# Side-chain replacements in a nanobody against a Flavobacterium DUF4296 protein

The target was a DUF4296 domain-containing protein from Flavobacterium.

Target sequence: MKKIVVLFIFTLLACSENPVKKPKNLLDEETMENILFDVAVLQAAQANSPQILQNNNINHKDYIYKKYKIDSVTFHENNKYYAGDVRKFKHLHKRILERLEKLQQAK

Starting nanobody, numbered sequentially rather than by an antibody scheme: EVQLVESGGGLVQPGGSLTLSCAASGFSIINLPMAWYRQAPGKKRELVAYINDVRTTIYMKSVKGRFTISRDNAKNSVYLQMNSLRAEDTAVYYCAAIRNGFRDYYWGQGTLVTVSS

Computed backbone of the complex, before any changes:
Amino acid sequence: MKKIVVLFIFTLLACSENPVKKPKNLLDEETMENILFDVAVLQAAQANSPQILQNNNINHKDYIYKKYKIDSVTFHENNKYYAGDVRKFKHLHKRILERLEKLQQAK
Amino acid sequence: EVQLVESGGGLVQPGGSLTLSCAASGFSIINLPMAWYRQAPGKKRELVAYINDVRTTIYMKSVKGRFTISRDNAKNSVYLQMNSLRAEDTAVYYCAAIRNGFRDYYWGQGTLVTVSS
Repeated sequence: MKKIVVLFIFTLLACSENPVKKPKNLLDEETMENILFDVAVLQAAQANSPQILQNNNINHKDYIYKKYKIDSVTFHENNKYYAGDVRKFKHLHKRILERLEKLQQAK
Repeated sequence: EVQLVESGGGLVQPGGSLTLSCAASGFSIINLPMAWYRQAPGKKRELVAYINDVRTTIYMKSVKGRFTISRDNAKNSVYLQMNSLRAEDTAVYYCAAIRNGFRDYYWGQGTLVTVSS
């Protein structure tokens, strides 16, 4: 029956509702979480010892891009896409905060 | 079998120095973040120093300028140089290898550092 197929297609479209266009190279949620968490750790290191990082000539963007084998376009597009899905972004942020908390006071 | 083994703890007077060592076996540290944690009696285990695979570091505020974390990937080892030791540095010190995007940790058994007159 066409109505059952239409219902199924409609529910799939509703599940993918995000106003931001999907990136050409879509990163899965776990990879994006790992990238954003690593960025958070490097930002904390910058704040902790800004003179040492400058002296060591560490480029945080180049480190992230090499580690995850992505370019700046891929990172920017995925960052916009994930930020556009409010519920998913909230869950991602909560997991990142939990990992940062564990880093400081590992149990 | 995976192991982290700490050594170098002991009794030292205030203002003294100690070097802690952590040797890993059963896995390579080369691509892993490594850290030292400490736990004083009745307190939570807390991060002392962190070092990643490209030697980016984080220190807790109270030890910054006094402690230095380093790694020797060829010896599969991590070190903590502790200078200008204070009574509040008394704790069991644990080495940790951080895995799986900071979701999984390997722990050593700990080495006791006592700073007392």

All structures and binding outcomes described here were computed, and none was measured in an experiment.

## Tyrosine 50 to isoleucine

Binder Tyr50, in CDR2, rested against target Val41. The model predicted that replacing it with isoleucine weakened the interface. No reliable pose emerged, but the shorter side chain may have covered the target's hydrophobic surface less well than the ring.

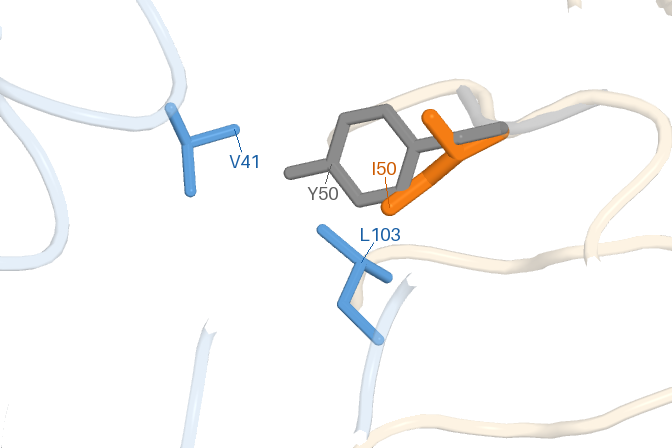
Tyrosine 50 (gray) to isoleucine (orange), laid onto the earlier pose, with target Val41 and Leu103 in blue. Throughout, dashed lines are the polar contacts of just the one model drawn; the description keeps to bonds found in a majority of the models.

## Tyrosine 59 to glutamine and glycine 101 to alanine

Both binder residues made backbone hydrogen bonds to the target, Tyr59 in CDR2 to Asn48 and Gly101 in CDR3 to Arg99. The double mutant was expected to bind less tightly than the running best. It could not be placed with confidence, and the effects of the two replacements could not be separated.

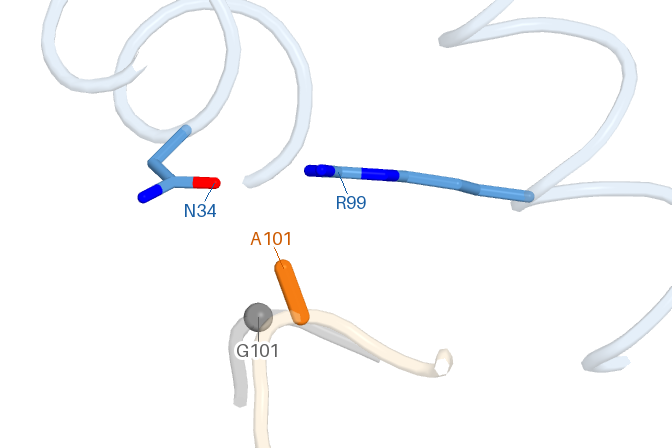
Glycine 101 to alanine, beside target Asn34 and Arg99.

## Valine 54 to leucine

Val54 of the binder's CDR2 lay against target Tyr63. Leucine here probably left the binder holding less tightly, according to the prediction. The binding geometry was uncertain, though the position may prefer a side chain that branches next to the backbone, as valine does.

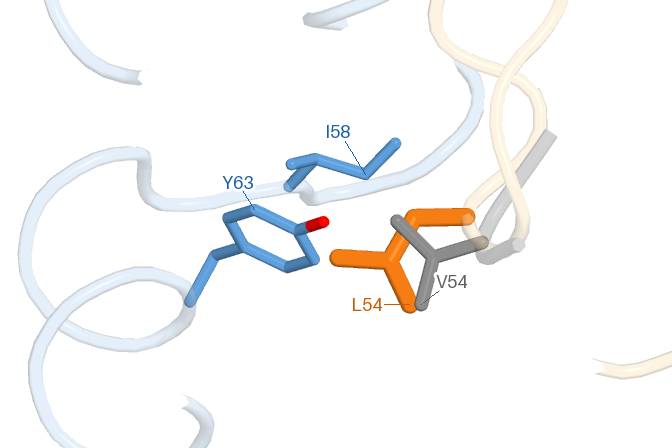
Valine 54 to leucine, near target Ile58 and Tyr63.

## Glycine 101 to tryptophan

Binder Gly101 met target Arg99 through its backbone alone. In the model, tryptophan at this position weakened the interface. No convincing complex formed, perhaps because the bulky indole could not be accommodated in the loop as it then stood.

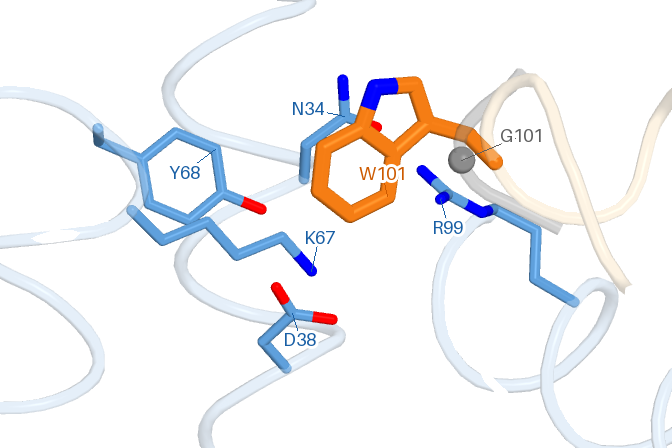
Glycine 101 to tryptophan, among target Asn34, Asp38, Lys67, Tyr68 and Arg99.

## Valine 54 to isoleucine and tyrosine 105 to phenylalanine

Binder Val54 touched target Tyr63, while Tyr105 in CDR3 lay against target Lys102 and Ala106. This mutant was expected to bind about as well as the running best, and it was not carried forward. Ile54 kept the Tyr63 contact, consistent with isoleucine sharing valine's branching. Phe105 retained Ala106 but lost Lys102.

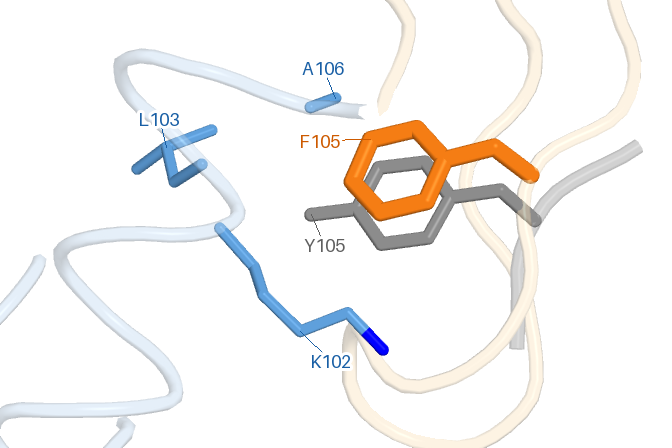
Tyrosine 105 to phenylalanine, with target Lys102, Leu103 and Ala106.

## Isoleucine 98 to valine

Ile98, in the binder's CDR3, only grazed target Leu103. Shortening it to valine was predicted to loosen binding, and no dependable pose was found. So slight a contact did not explain the loss, although the residue may have helped support the loop.

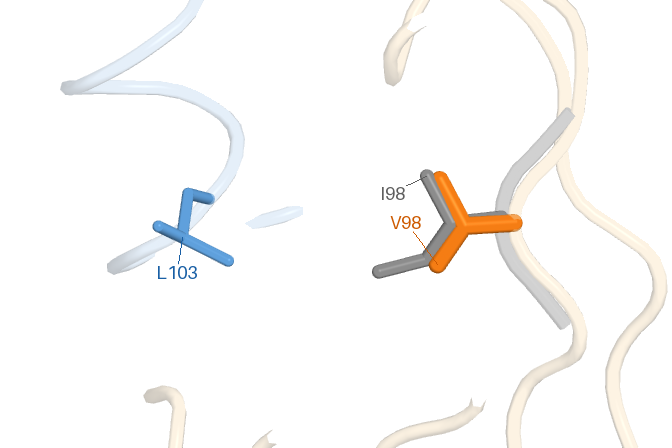
Isoleucine 98 to valine, near target Leu103.

## Arginine 103 to lysine

Binder Arg103, in CDR3, formed salt bridges with target Glu30 and Glu33 and a hydrogen bond with Asn34. It also lay against target Arg99 despite their like charges, and its backbone bonded to target Lys102. The model indicated that lysine weakened the interface. The pose was unresolved, but charge alone seemed insufficient, plausibly because lysine's amine cannot span several partners as arginine's flat guanidinium group can.

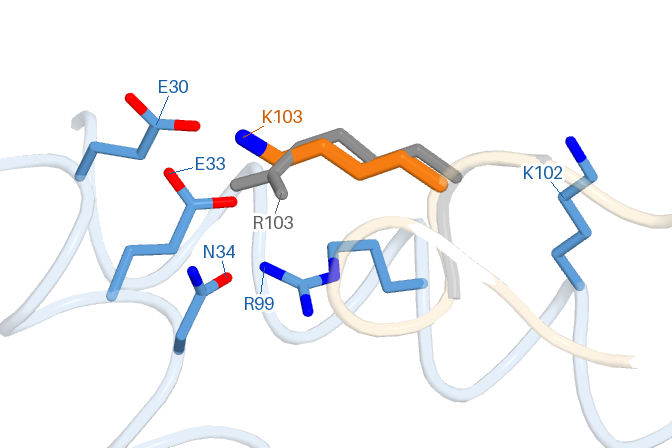
Arginine 103 to lysine, with target Glu30, Glu33, Asn34, Arg99 and Lys102.

## Aspartate 53 to isoleucine and arginine 103 to tyrosine

Binder Asp53, in CDR2, hydrogen-bonded to target Tyr63, and binder Arg103 paired with target Glu30 and Glu33. The mutant was expected to bind less tightly than the running best. It had no trustworthy pose. Each replacement removed a charged, hydrogen-bonding group, so either or both could have been responsible.

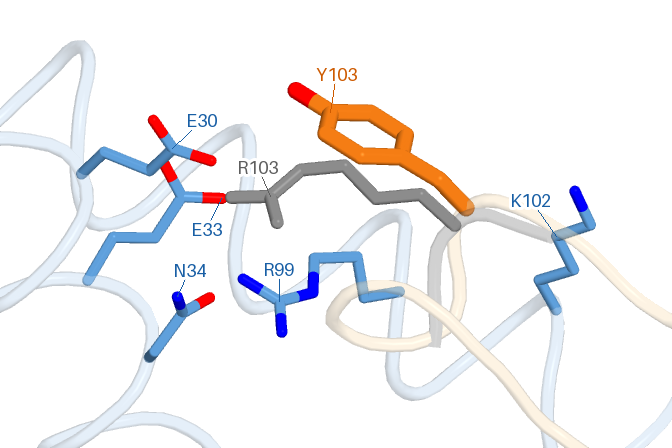
Arginine 103 to tyrosine, laid onto the earlier pose near target Glu30, Glu33 and Asn34.

## Tyrosine 59 to alanine

Binder Tyr59 reached target Asn48 only through a backbone hydrogen bond. Alanine probably loosened binding, the calculation suggested, and the complex was poorly defined. Since alanine offers the same backbone, that contact did not account for the result. The ring may instead have steadied the binder's own structure.

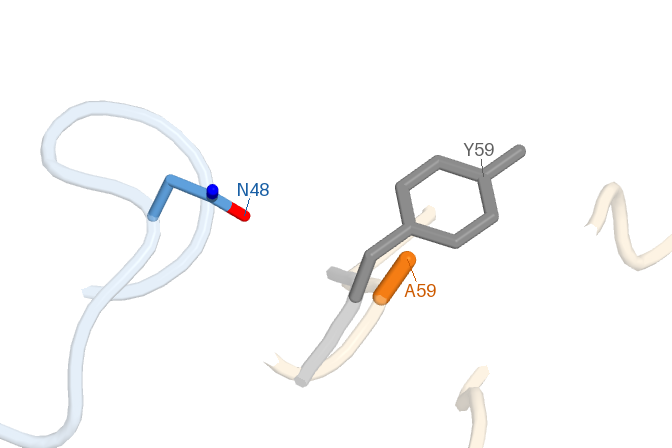
Tyrosine 59 to alanine, beside target Asn48.

## Aspartate 53 to tryptophan

Binder Asp53, the hydrogen-bond partner of target Tyr63, was next replaced alone. With tryptophan, the modelled interface weakened. The mutant's placement was uncertain, but a large, uncharged ring was likely a poor substitute for a carboxylate that accepted a bond from the tyrosine.

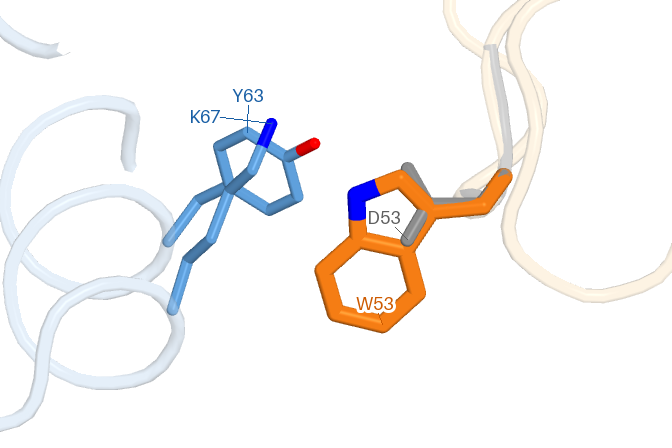
Aspartate 53 to tryptophan, laid onto the earlier pose beside target Tyr63 and Lys67.

## Threonine 57 to alanine

Thr57 of the binder's CDR2 made only marginal contact with target Ala45 and Asn48. The alanine mutant was expected to bind less tightly than the running best, which was still the starting design. It gave no reliable pose, and those faint contacts offered no explanation.

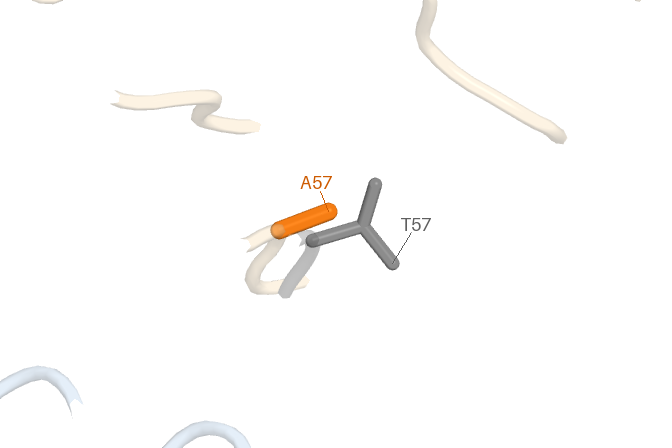
Threonine 57 to alanine, with no target residue close enough to be drawn.

## Phenylalanine 102 to glycine

Binder Phe102, in CDR3, pressed against target Phe37 and Leu103. Glycine was predicted to leave the binder holding far more tightly, and this mutant became the running best. Gly102 merely brushed target Phe37, Arg99 and Lys102, but binder Tyr50 now reached target Leu103, and binder Ile58 reached target Asn48. The phenyl ring may have held the surfaces apart, or glycine may have allowed a more suitable turn in the loop. On either reading, a hydrophobic contact can cost more than it contributes.

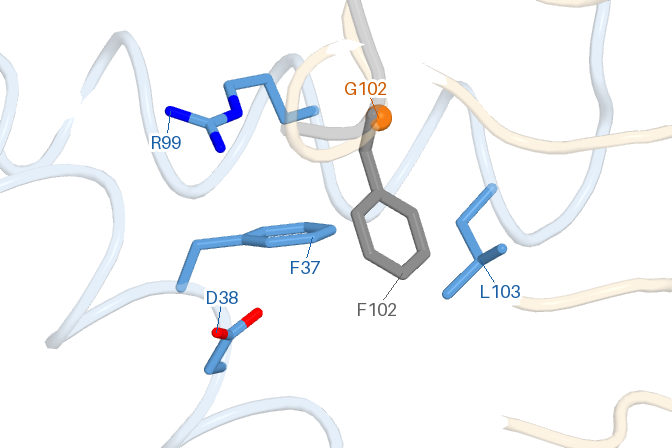
Phenylalanine 102 to glycine, with target Phe37, Asp38, Arg99 and Leu103.

## Glycine 101 to tyrosine

With Gly102 in place, binder Gly101 still made its backbone bond to target Arg99. The model predicted that tyrosine strengthened the interface, and the replacement was kept. Tyr101 preserved that bond and added packing against target Asn34 and Tyr68, which probably explained the gain. Tryptophan had been tried beside Phe102, so its different outcome could reflect either its larger ring or a more crowded loop.

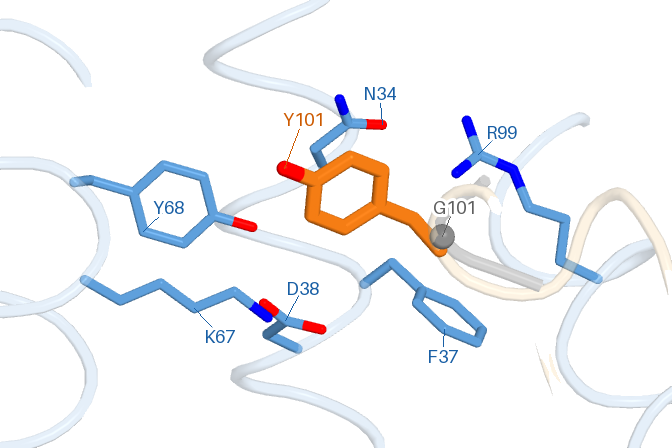
Glycine 101 to tyrosine, among target Asn34, Lys67, Tyr68 and Arg99.

## Tyrosine 101 to glycine and tyrosine 105 to phenylalanine

Binder Tyr101 lay against target Asn34 and Tyr68, while binder Tyr105 touched target Lys102 and now hydrogen-bonded to the backbone of target Leu103. The double mutant was expected to bind less tightly than the running best. Gly101 kept only the backbone bond to Arg99. Phe105 contacted target Lys102 and Ala106 without the hydrogen bond, and binder Ile98 settled against Leu103. Losing the ring at position 101 was a likely cause, given the preceding mutant, although the missing hydroxyl at 105 may have contributed.

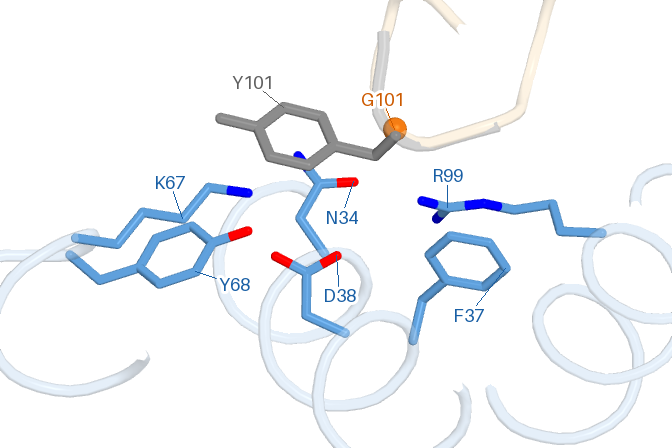
Tyrosine 101 to glycine, among target Asn34, Lys67, Tyr68 and Arg99.

## Aspartate 53 to glutamate and valine 54 to isoleucine

Binder Asp53 and Val54 both rested on target Tyr63, to which Asp53 also hydrogen-bonded. Together the replacements were predicted to tighten binding, and both entered the running best. The Tyr63 contacts persisted, and Glu53 added a salt bridge to target Lys67. Binder Tyr101 also reached Lys67, while binder Arg103 packed against target Glu30 and regained a salt bridge with it that had lapsed since the start. Glutamate's longer reach was a plausible explanation, but neither replacement was tested alone.

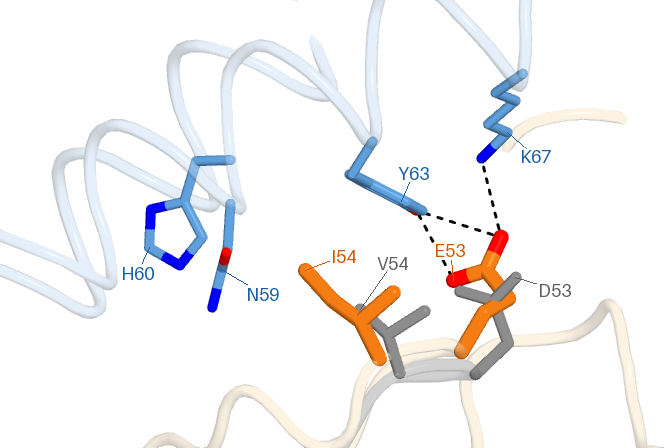
Aspartate 53 to glutamate and valine 54 to isoleucine, with target Asn59, His60, Tyr63 and Lys67.

## Arginine 103 to leucine

In the running best, binder Arg103 bridged target Glu30 and Glu33, bonded to Asn34 and lay along Arg99. The model indicated that leucine greatly weakened the interface. The new side chain scarcely met target Lys102, and binder Tyr105 lost its packing and hydrogen bond with target Leu103. A hydrocarbon cannot pair with carboxylates, and losing that anchor apparently disturbed the neighboring part of the loop.

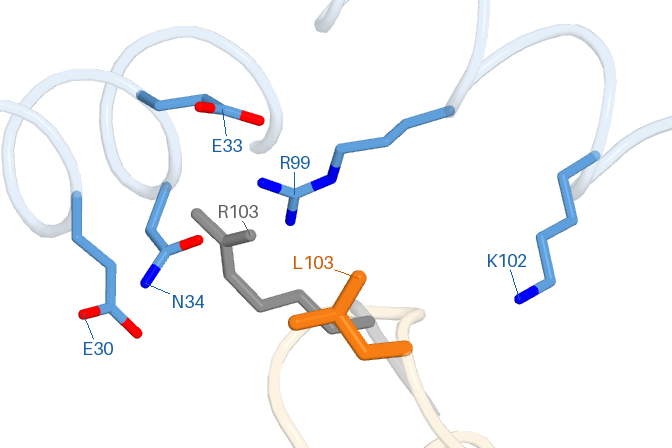
Arginine 103 to leucine, with target Glu30, Glu33, Asn34, Arg99 and Lys102.

## Arginine 103 to proline

The same binder arginine, with its links to target Glu30, Glu33 and Asn34, was changed to proline. This mutant was expected to bind far less tightly than the running best. Pro103 made only a backbone hydrogen bond to target Lys102. Binder Tyr101 gained contact with target Glu30 but lost Lys67, Tyr68 and its bond to Arg99. Beyond removing the salt bridges, proline's constrained backbone probably reshaped CDR3.

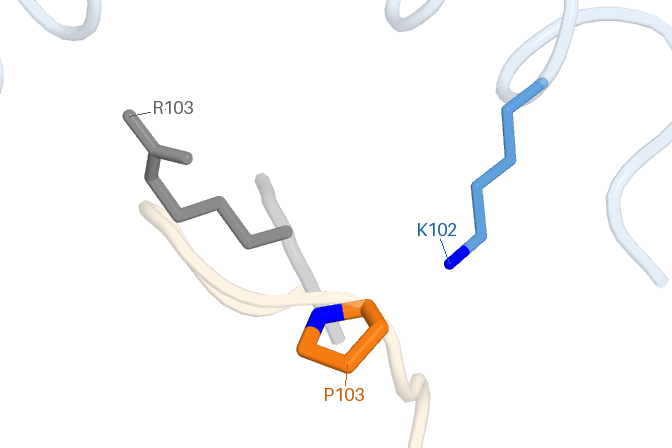
Arginine 103 to proline, with the old binder laid onto the new pose near target Lys102.

## The resulting design and the target's preferences

The best design overall combined aspartate 53 to glutamate, valine 54 to isoleucine, glycine 101 to tyrosine and phenylalanine 102 to glycine. Its interface was modelled with confidence, and its predicted binding was far better than that of the start.

Final sequence: EVQLVESGGGLVQPGGSLTLSCAASGFSIINLPMAWYRQAPGKKRELVAYINEIRTTIYMKSVKGRFTISRDNAKNSVYLQMNSLRAEDTAVYYCAAIRNYGRDYYWGQGTLVTVSS

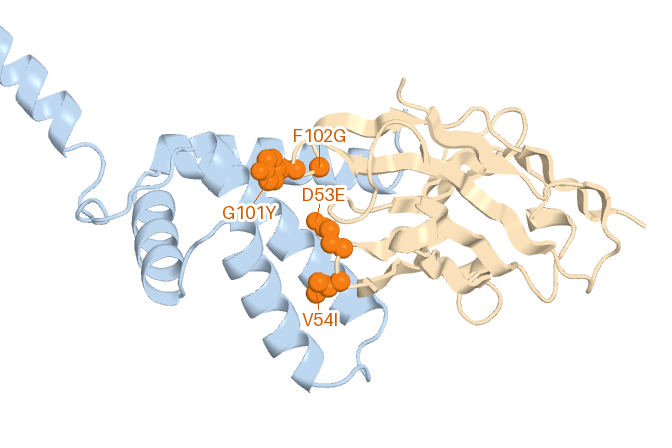
The whole final complex, with the target in pale blue, the binder in pale orange and the side chains that differ from the start as orange spheres.

In the binder's CDR3, the predictions favored arginine at 103 to engage target Glu30, Glu33 and Asn34, glycine at 102, and tyrosine at 101 to cover target Asn34, Lys67 and Tyr68. Binder Tyr105 lay along target Lys102, Leu103 and Ala106, although the value of its hydroxyl was never isolated.

In CDR2, they favored tyrosine at 50 against target Val41 and Leu103, together with glutamate at 53 to reach target Tyr63 and Lys67 and a beta-branched residue at 54 against Tyr63. Binder framework residues Tyr37, Leu47 and Trp107 contacted the target's C-terminal end but were not varied.

The predictions argued against lysine, leucine or proline at binder position 103, phenylalanine at 102, tryptophan at 53 and leucine at 54. In the starting design, they also disfavored tryptophan at 101 and any of the smaller side chains tried at Thr57, Tyr59 and Ile98, even though the original side chains there had little direct contact with the target.